Substitutions in a nanobody against a putative zinc-binding protein

The target was a putative zinc-binding protein from unclassified Methanomassiliicoccales.

Target sequence: MYIDEECNCNPGELMLFPCAGACNVGQLANDLTKEMTNRGIGKMACIAAVGGGGMMAINAAKGAKVILVVDGCPVGCARKILERNGIAPTLQVIVTDIGMKKTDTLSYSKEEMDKMFEYTLEKLRSVK

Starting nanobody, numbered sequentially along the chain: EVQLVESGGGLVQPGGSLRLSCAASGSLRLILYSAWYRQAPGKGRELVAGIYITGKADYADSVKGRFTISRDNAKNTLYLQMNSLRPEDTAVYYCAFEKLDLREFRLLEYWGQGTLVTVSS

The predicted pose of the binder on its target:
């Protein structure tokens, strides 16, 4: 008889790592990954666990097929944390790239979130 | 791995209405964008309306205010409600889904076979 293997293919998760910095763009970055997770567009992971050297978090990230890092500003703190722990993100998006100015407040508007969400989806739609 | 089947096309008089349906089956994770395109005889295929996974919709200028795209996630069906139809809307209408494939990190496009809409007296 023929060997048929039903492909119970789970292509893995899109793993999301936010900046979470104490600024408007950092808080937007964090909340974006949270909202993406709630909508089933990837799964938010703990950047703090990676930065603190947590081996479970680091190993999970190294096993991920696709990692999206969302940084608030060009300093790229979330990207740097990942790279220092041997993790190469697949794609980076940066909140200030939509024209939002970084401030030391923690607030952002719904319009800014919607614009960043659309920008991020367009980046994902542009992969080849 | 994704199959799309359009229905709801037909012959309708100018000013009339039709609702197109696109039933989707298969592996429907990470469908980032779902859209209706149309192609009139001798013309290229053009975007009519699209809807992001977030629910945000975009429309071609020629259909704005007359057409509404929507998605029923429970039924995995994409709809196009077409009101105030004009002879210029005559075309084969196709639905298309864009899926993010995580294995190779690329965008896959899936297309239906099309449904004909004819707007004529």
């Amino acid at each position: 008889m023929y060997i048929d293997e039903e492909c119970n293919c789970n292509p893995g998760e899109l793993m999301l790592f936010p900046c979470a910095g104490a600024c408007n763009v950092g808080q937007l970055a964090n909340d974006l990954t949270k909202e993406m997770t709630n909508r089933g567009i990837g799964k938010m992971a703990c950047i703090a666990a990676v930065g603190g050297g947590g081996m479970m978090a680091i190993n999970a990230a190294k096993g991920a097929k696709v990692i999206l890092v969302v940084d608030g500003c060009p300093v790229g703190c979330a990207r740097k944390i990942l790279e220092r722990n041997g993790i190469a993100p697949t794609l980076q998006v940066i909140v200030t790239d939509i024209g939002m100015k970084k401030t030391d407040t923690l607030s952002y508007s719904k319009e800014e979130m919607d614009k960043m969400f659309e920008y991020t989806l367009e980046k994902l739609r542009s992969v080849k | 791995e994704v199959q799309l089947v359009e229905s709801g096309g037909g012959l309708v008089q100018p000013g009339g209405s039709l609702r197109l349906s696109c039933a989707a089956s298969g592996s429907l994770r990470l469908i980032l964008y779902s859209a209706w395109y149309r192609q009139a005889p001798g013309k290229g295929r053009e975007l009519v309306a699209g809807i992001y996974i977030t629910g945000k919709a975009d429309y071609a200028d020629s259909v704005k205010g007359r057409f509404t795209i929507s998605r029923d996630n429970a039924k995995n069906t994409l709809y196009l409600q077409m009101n105030s139809l004009r002879p210029e809307d005559t075309a084969v209408y196709y639905c298309a889904f864009e899926k993010l494939d995580l294995r190779e990190f690329r965008l896959l496009e899936y297309w239906g076979q099309g449904t004909l809409v004819t707007v004529s007296s």

None of these binders was made or assayed, so every structure and binding effect described here is a prediction.

1. The first trial was Phe105Leu, in CDR3 of the starting design, which served as the template. Phe105 lay against a largely hydrophobic patch formed by the target's Val66, Thr90, Leu91, Leu124 and Val127. The model suggested that the substitution left affinity far lower than before. The variant could not be placed on the target with any confidence, so there were no new contacts to inspect. Leucine is also hydrophobic, but it probably lacked the size and flat face needed to cover this patch.

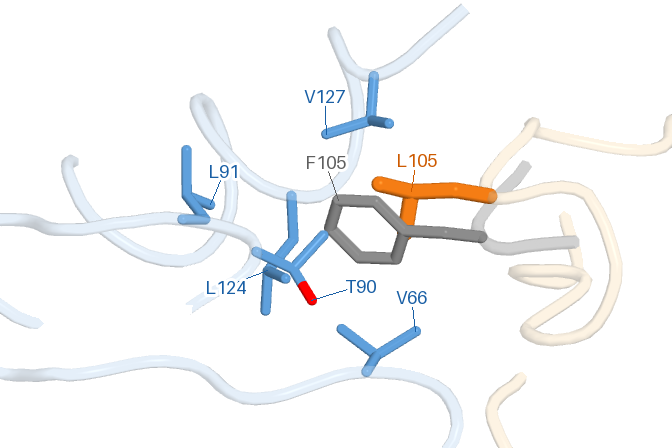
Phe105Leu beside target Val66, Thr90, Leu91, Leu124 and Val127, with the old side chain in gray, the new one in orange and the target's residues in blue. Throughout, dashed lines are the polar contacts of just the one model drawn; the description keeps to bonds found in a majority of the models.

2. Tyr33Gln changed a CDR1 residue that rested against Arg125, in a helix of the target. Had this substitution been made, binding would probably have been severely compromised. No reliable pose emerged. An aromatic ring gives an arginine a broad surface to lie on and can attract its positive charge, and a flexible amide was presumably a poor replacement.

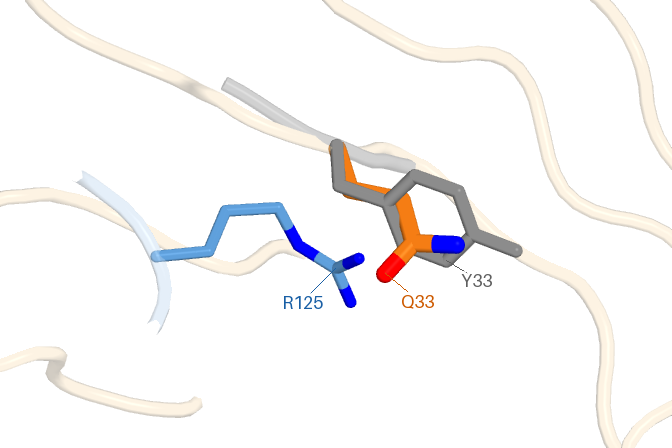
Tyr33Gln, laid onto the template's pose, with target Arg125.

3. Leu102Pro altered CDR3 where the leucine packed against the target's Glu13, Leu14 and Val66. The variant was predicted to be a much weaker binder than the template, and its position on the target was uncertain. Proline has less reach than leucine and also restricts the backbone, so it may have removed the packing, distorted the loop, or both.

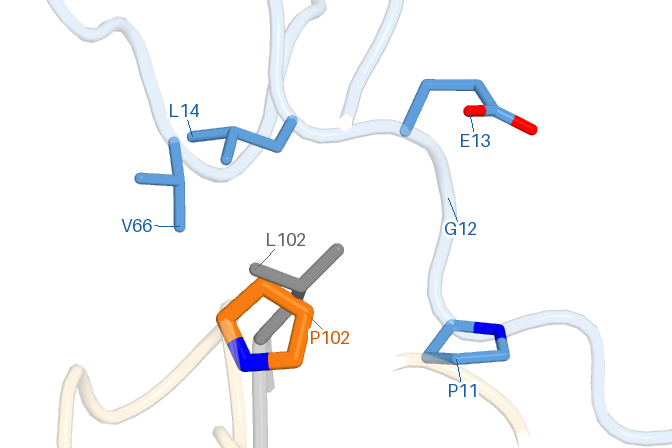
Leu102Pro, superimposed on the template's pose, with target Pro11, Gly12, Glu13, Leu14 and Val66.

4. Tyr33Leu put an aliphatic side chain in place of the ring that met the target's Arg125. It appeared to impair predicted binding badly, and the model settled on no convincing complex. Since neither polar glutamine nor nonpolar leucine could stand in, the shape or aromatic character of tyrosine seemed to matter more than hydrophobicity alone.

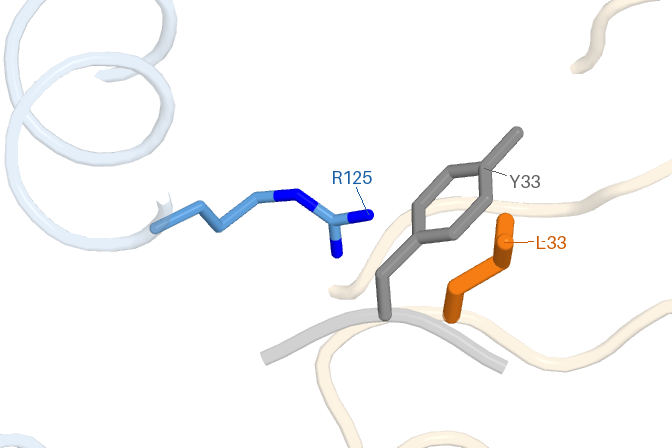
Tyr33Leu beside target Arg125.

5. Lys56Arg exchanged one positive residue for another in CDR2, where the lysine packed against the target's Glu118 and formed a salt bridge with it. The model suggested lower affinity than before. Arginine kept both the packing and the salt bridge, while the binder's Tyr52 stopped packing on Glu122 and leaned on Arg125 instead. The bulkier guanidinium group may have nudged Tyr52 into a less favorable position, although these contacts did not clearly account for the loss.

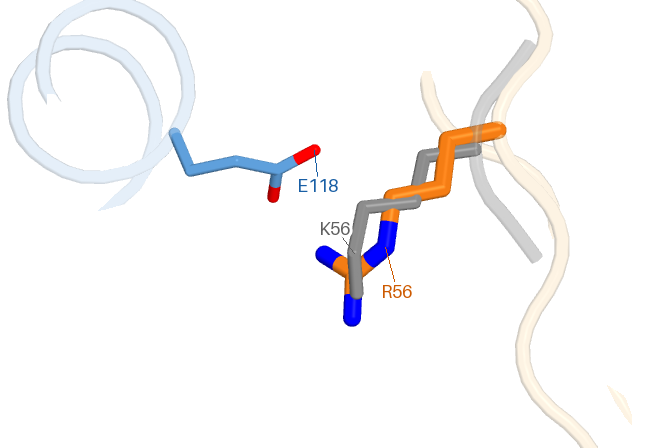
Lys56Arg beside target Glu118.

6. Leu107Asn changed a CDR3 residue whose only contact was packing against the target's Arg125. With this substitution, binding would probably have been improved, and the variant became the template. Asn107 still packed on Arg125, but it also hydrogen-bonded to the backbone of Leu124, Arg125 and Val127, where the target's helix gives way to a loop. The end of a helix exposes carbonyl oxygens that lack their usual partners. A side-chain amide can donate hydrogen bonds to them and leucine cannot, which was the likely source of the gain.

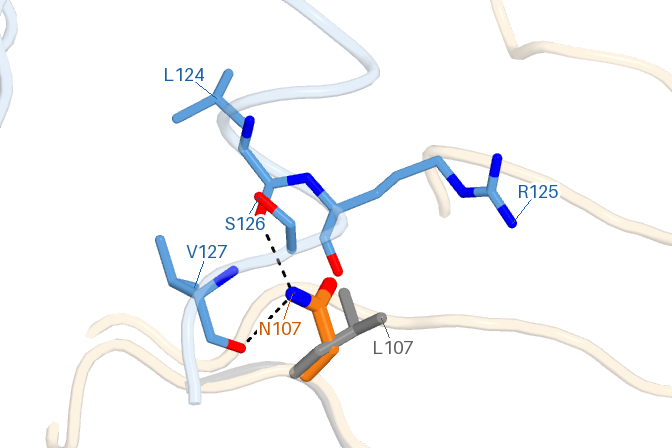
Leu107Asn beside target Leu124, Arg125, Ser126 and Val127.

7. Asn107Asp replaced the amide that bonded to the backbone of the target's Leu124, Arg125 and Val127 with a carboxylate. This variant was computed to be a far weaker binder than the template, with no dependable pose. Aspartate has almost the same shape as asparagine, but its side chain normally cannot donate a hydrogen bond. It probably set a negative charge against the carbonyl oxygens, a cost that the nearby Arg125 did not seem to offset.

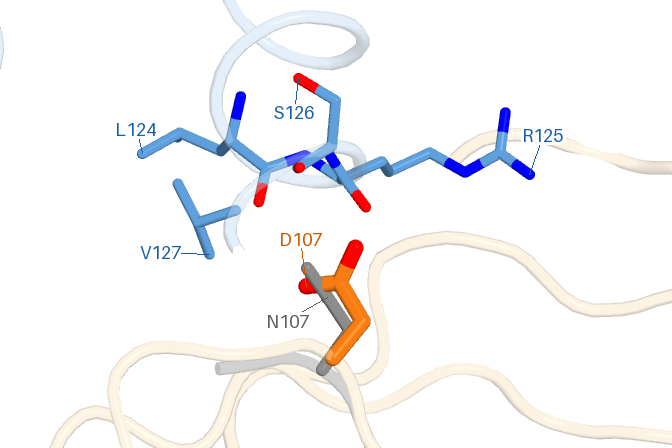
Asn107Asp, laid onto the template's pose, with target Leu124, Arg125, Ser126 and Val127.

8. Tyr33Asp introduced a negative charge where the binder's ring packed on the target's Arg125. In the model it appeared to impair binding greatly, and no trustworthy arrangement of the two proteins was found. A salt bridge was conceivable, but the binder's Glu98 already paired with Arg125 in the starting design. As with glutamine and leucine, losing the ring was the simplest explanation.

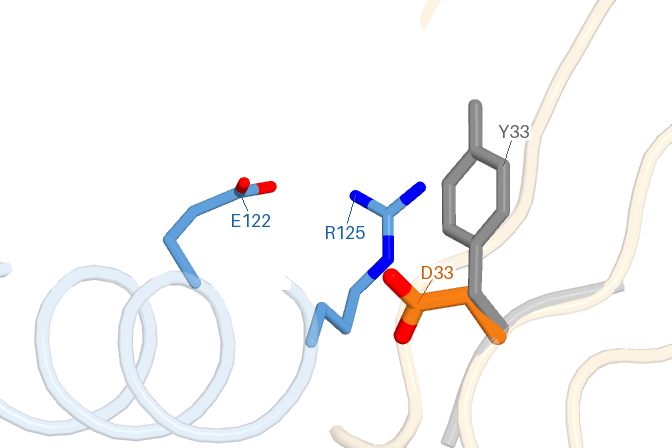
Tyr33Asp, overlaid on the template's pose, with target Glu122 and Arg125.

9. Arg29Val lay in CDR1. Arg29 had formed a salt bridge with the target's Glu13 in the starting design, but in the current template it only grazed Asp4. The model suggested that the substitution raised affinity, and this variant, which retained Asn107, became the template. Val29 made no consistent contact with the target, so the contacts did not explain the gain. One possibility is that a compact, beta-branched residue steadied the loop better than a long arginine with little to hold on to.

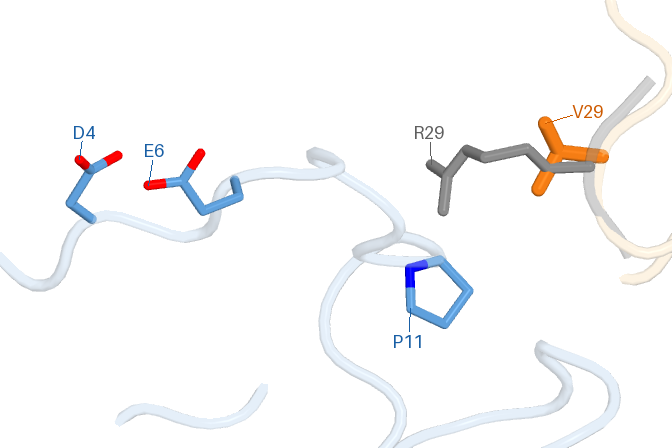
Arg29Val with target Asp4, Glu6 and Pro11.

10. Tyr33Glu tried a longer acidic side chain in place of the tyrosine lying against the target's Arg125. Had it been made, binding would probably have been heavily compromised. Again the model could not position the binder reliably. Extra reach did not rescue the acid, and amide, aliphatic and acidic replacements had now all fared alike. This pointed to a need for the ring itself, whether to pack on Arg125 or to support the binder's own loops.

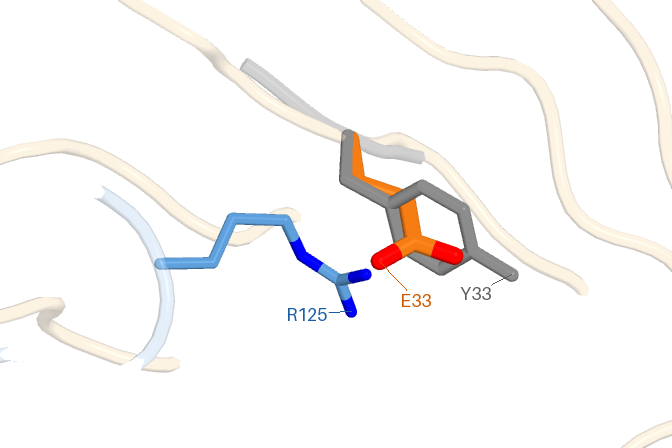
Tyr33Glu, laid onto the template's pose, with target Arg125.

11. Thr54Trp enlarged a CDR2 residue that packed against the target's Phe117. The variant was predicted to be a much weaker binder than the template. Trp54 kept the Phe117 contact and made a backbone hydrogen bond to Arg39, while in CDR3 Arg106 gained packing on the target's Lys128 and Asn107 a hydrogen bond to the Leu124 backbone. However, the binder's Tyr52 lost its packing on Glu118 and Glu122, and Ile53 came away from Leu121. The indole probably wedged CDR2 off the helix, and the contacts lost seem to have mattered more than those gained.

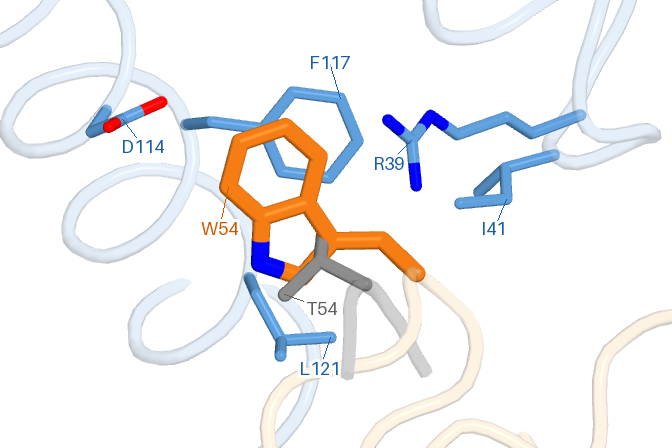
Thr54Trp beside target Arg39, Ile41, Asp114, Phe117 and Leu121.

12. Ile53Tyr changed the neighboring CDR2 residue, which nestled against the target's Ile41 and Leu121. It appeared to weaken predicted binding sharply, leaving no well-defined pose. Isoleucine is a natural partner for these aliphatic residues, and a longer, rigid ring tipped with a hydroxyl probably did not fit the same space.

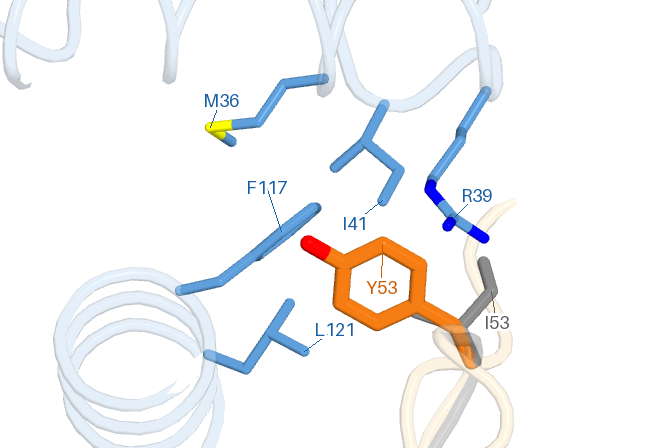
Ile53Tyr, superimposed on the template's pose, with target Met36, Arg39, Ile41, Phe117 and Leu121.

13. Asn107Leu restored the original residue, now in the presence of Val29. In this template Asn107 packed on the target's Arg125 and hydrogen-bonded to its backbone, and also made a backbone-to-backbone hydrogen bond with Val127. The model suggested that the reversal left affinity far lower than before. Leu107 retained only the packing on Arg125, and the binder's Tyr52 lost its contact with Glu118. Together with trials 6 and 7, this supported the view that a neutral hydrogen-bond donor anchored CDR3 at the end of the helix.

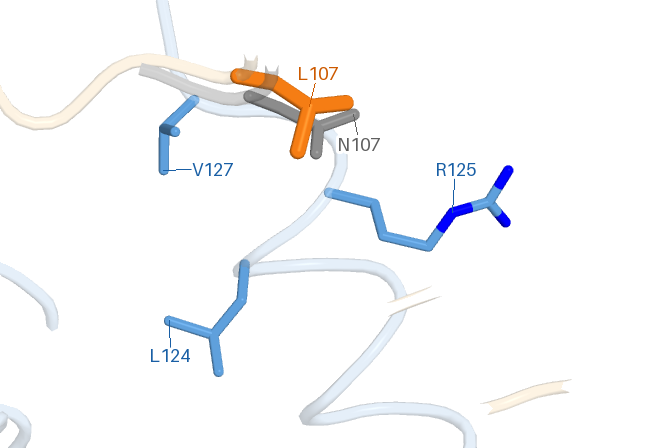
Asn107Leu beside target Leu124, Arg125 and Val127.

14. Phe105Met placed a flexible side chain where the binder's ring covered the target's Val66, Thr90, Leu91, Leu124 and Val127. With this change, binding would probably have suffered greatly. The model gave no credible placement for the variant. Methionine has more reach than leucine, yet it did no better at holding a pose, suggesting that the patch favored a broad, rigid ring.

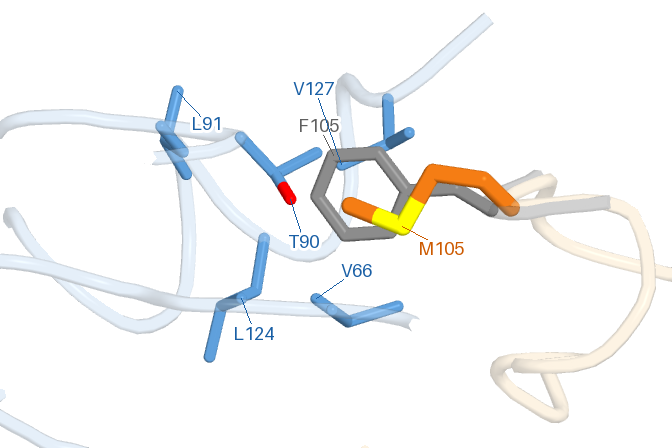
Phe105Met beside target Val66, Thr90, Leu91, Leu124 and Val127.

15. Leu30Trp enlarged a CDR1 residue that packed against Ile41, in a loop of the target. The variant was predicted to be a far weaker binder than the template, and how it would sit on the target remained unresolved. Tryptophan may simply have been too large for the space beside that loop, though without a pose this could only be inferred.

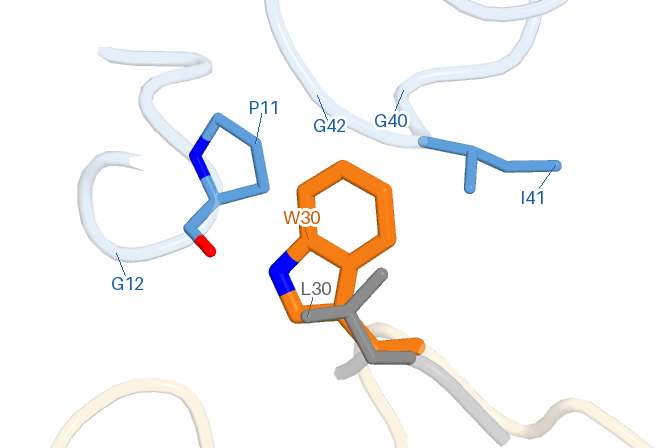
Leu30Trp, laid onto the template's pose, with target Pro11, Gly12, Gly40, Ile41 and Gly42.

The best design was the template established in trial 9, carrying Leu107Asn and Arg29Val. It was predicted to bind far better than the starting nanobody, although its modelled interface was only moderately confident.

Final sequence: EVQLVESGGGLVQPGGSLRLSCAASGSLVLILYSAWYRQAPGKGRELVAGIYITGKADYADSVKGRFTISRDNAKNTLYLQMNSLRPEDTAVYYCAFEKLDLREFRNLEYWGQGTLVTVSS

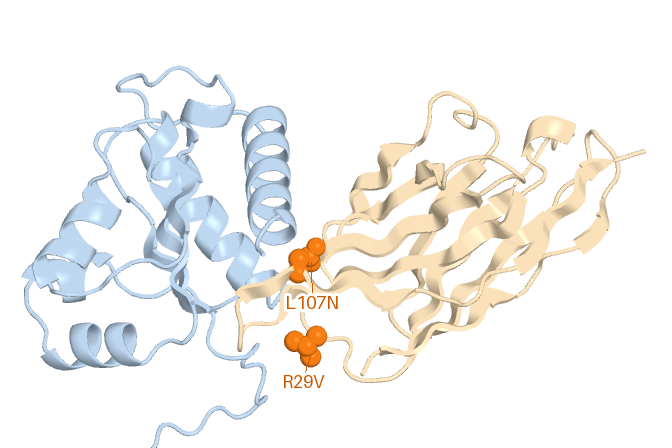
The whole final complex, with the target in pale blue, the binder in pale orange and the side chains that differ from the start as orange spheres.

The predictions favored a binder that held the target's helix from Phe117 to Arg125 and covered the hydrophobic surfaces beside it. In CDR3, that meant the aromatic Phe105 on the patch around Val66, Leu91 and Leu124, Leu102 against Leu14 and Val66, and the neutral amide of Asn107 at the end of the helix. The target's Arg125 was met by the ring of Tyr33 and the charge of Glu98. Medium-sized aliphatic residues, Leu30 and Ile53, suited the target's Ile41, the small Thr54 suited Phe117, and lysine was preferred to arginine at position 56, opposite Glu118. Valine was preferred to arginine at position 29 despite making no steady contact. The binder's Leu32, Tyr52 and Leu100 also packed on the helix, and its Asp58 sat close to the like charge of Glu118, but these positions, like Glu98, were never varied.

The predictions argued against giving up the rings at binder positions 33 and 105, introducing large aromatics at 30, 53 or 54, placing proline at 102, or using aspartate or leucine at 107.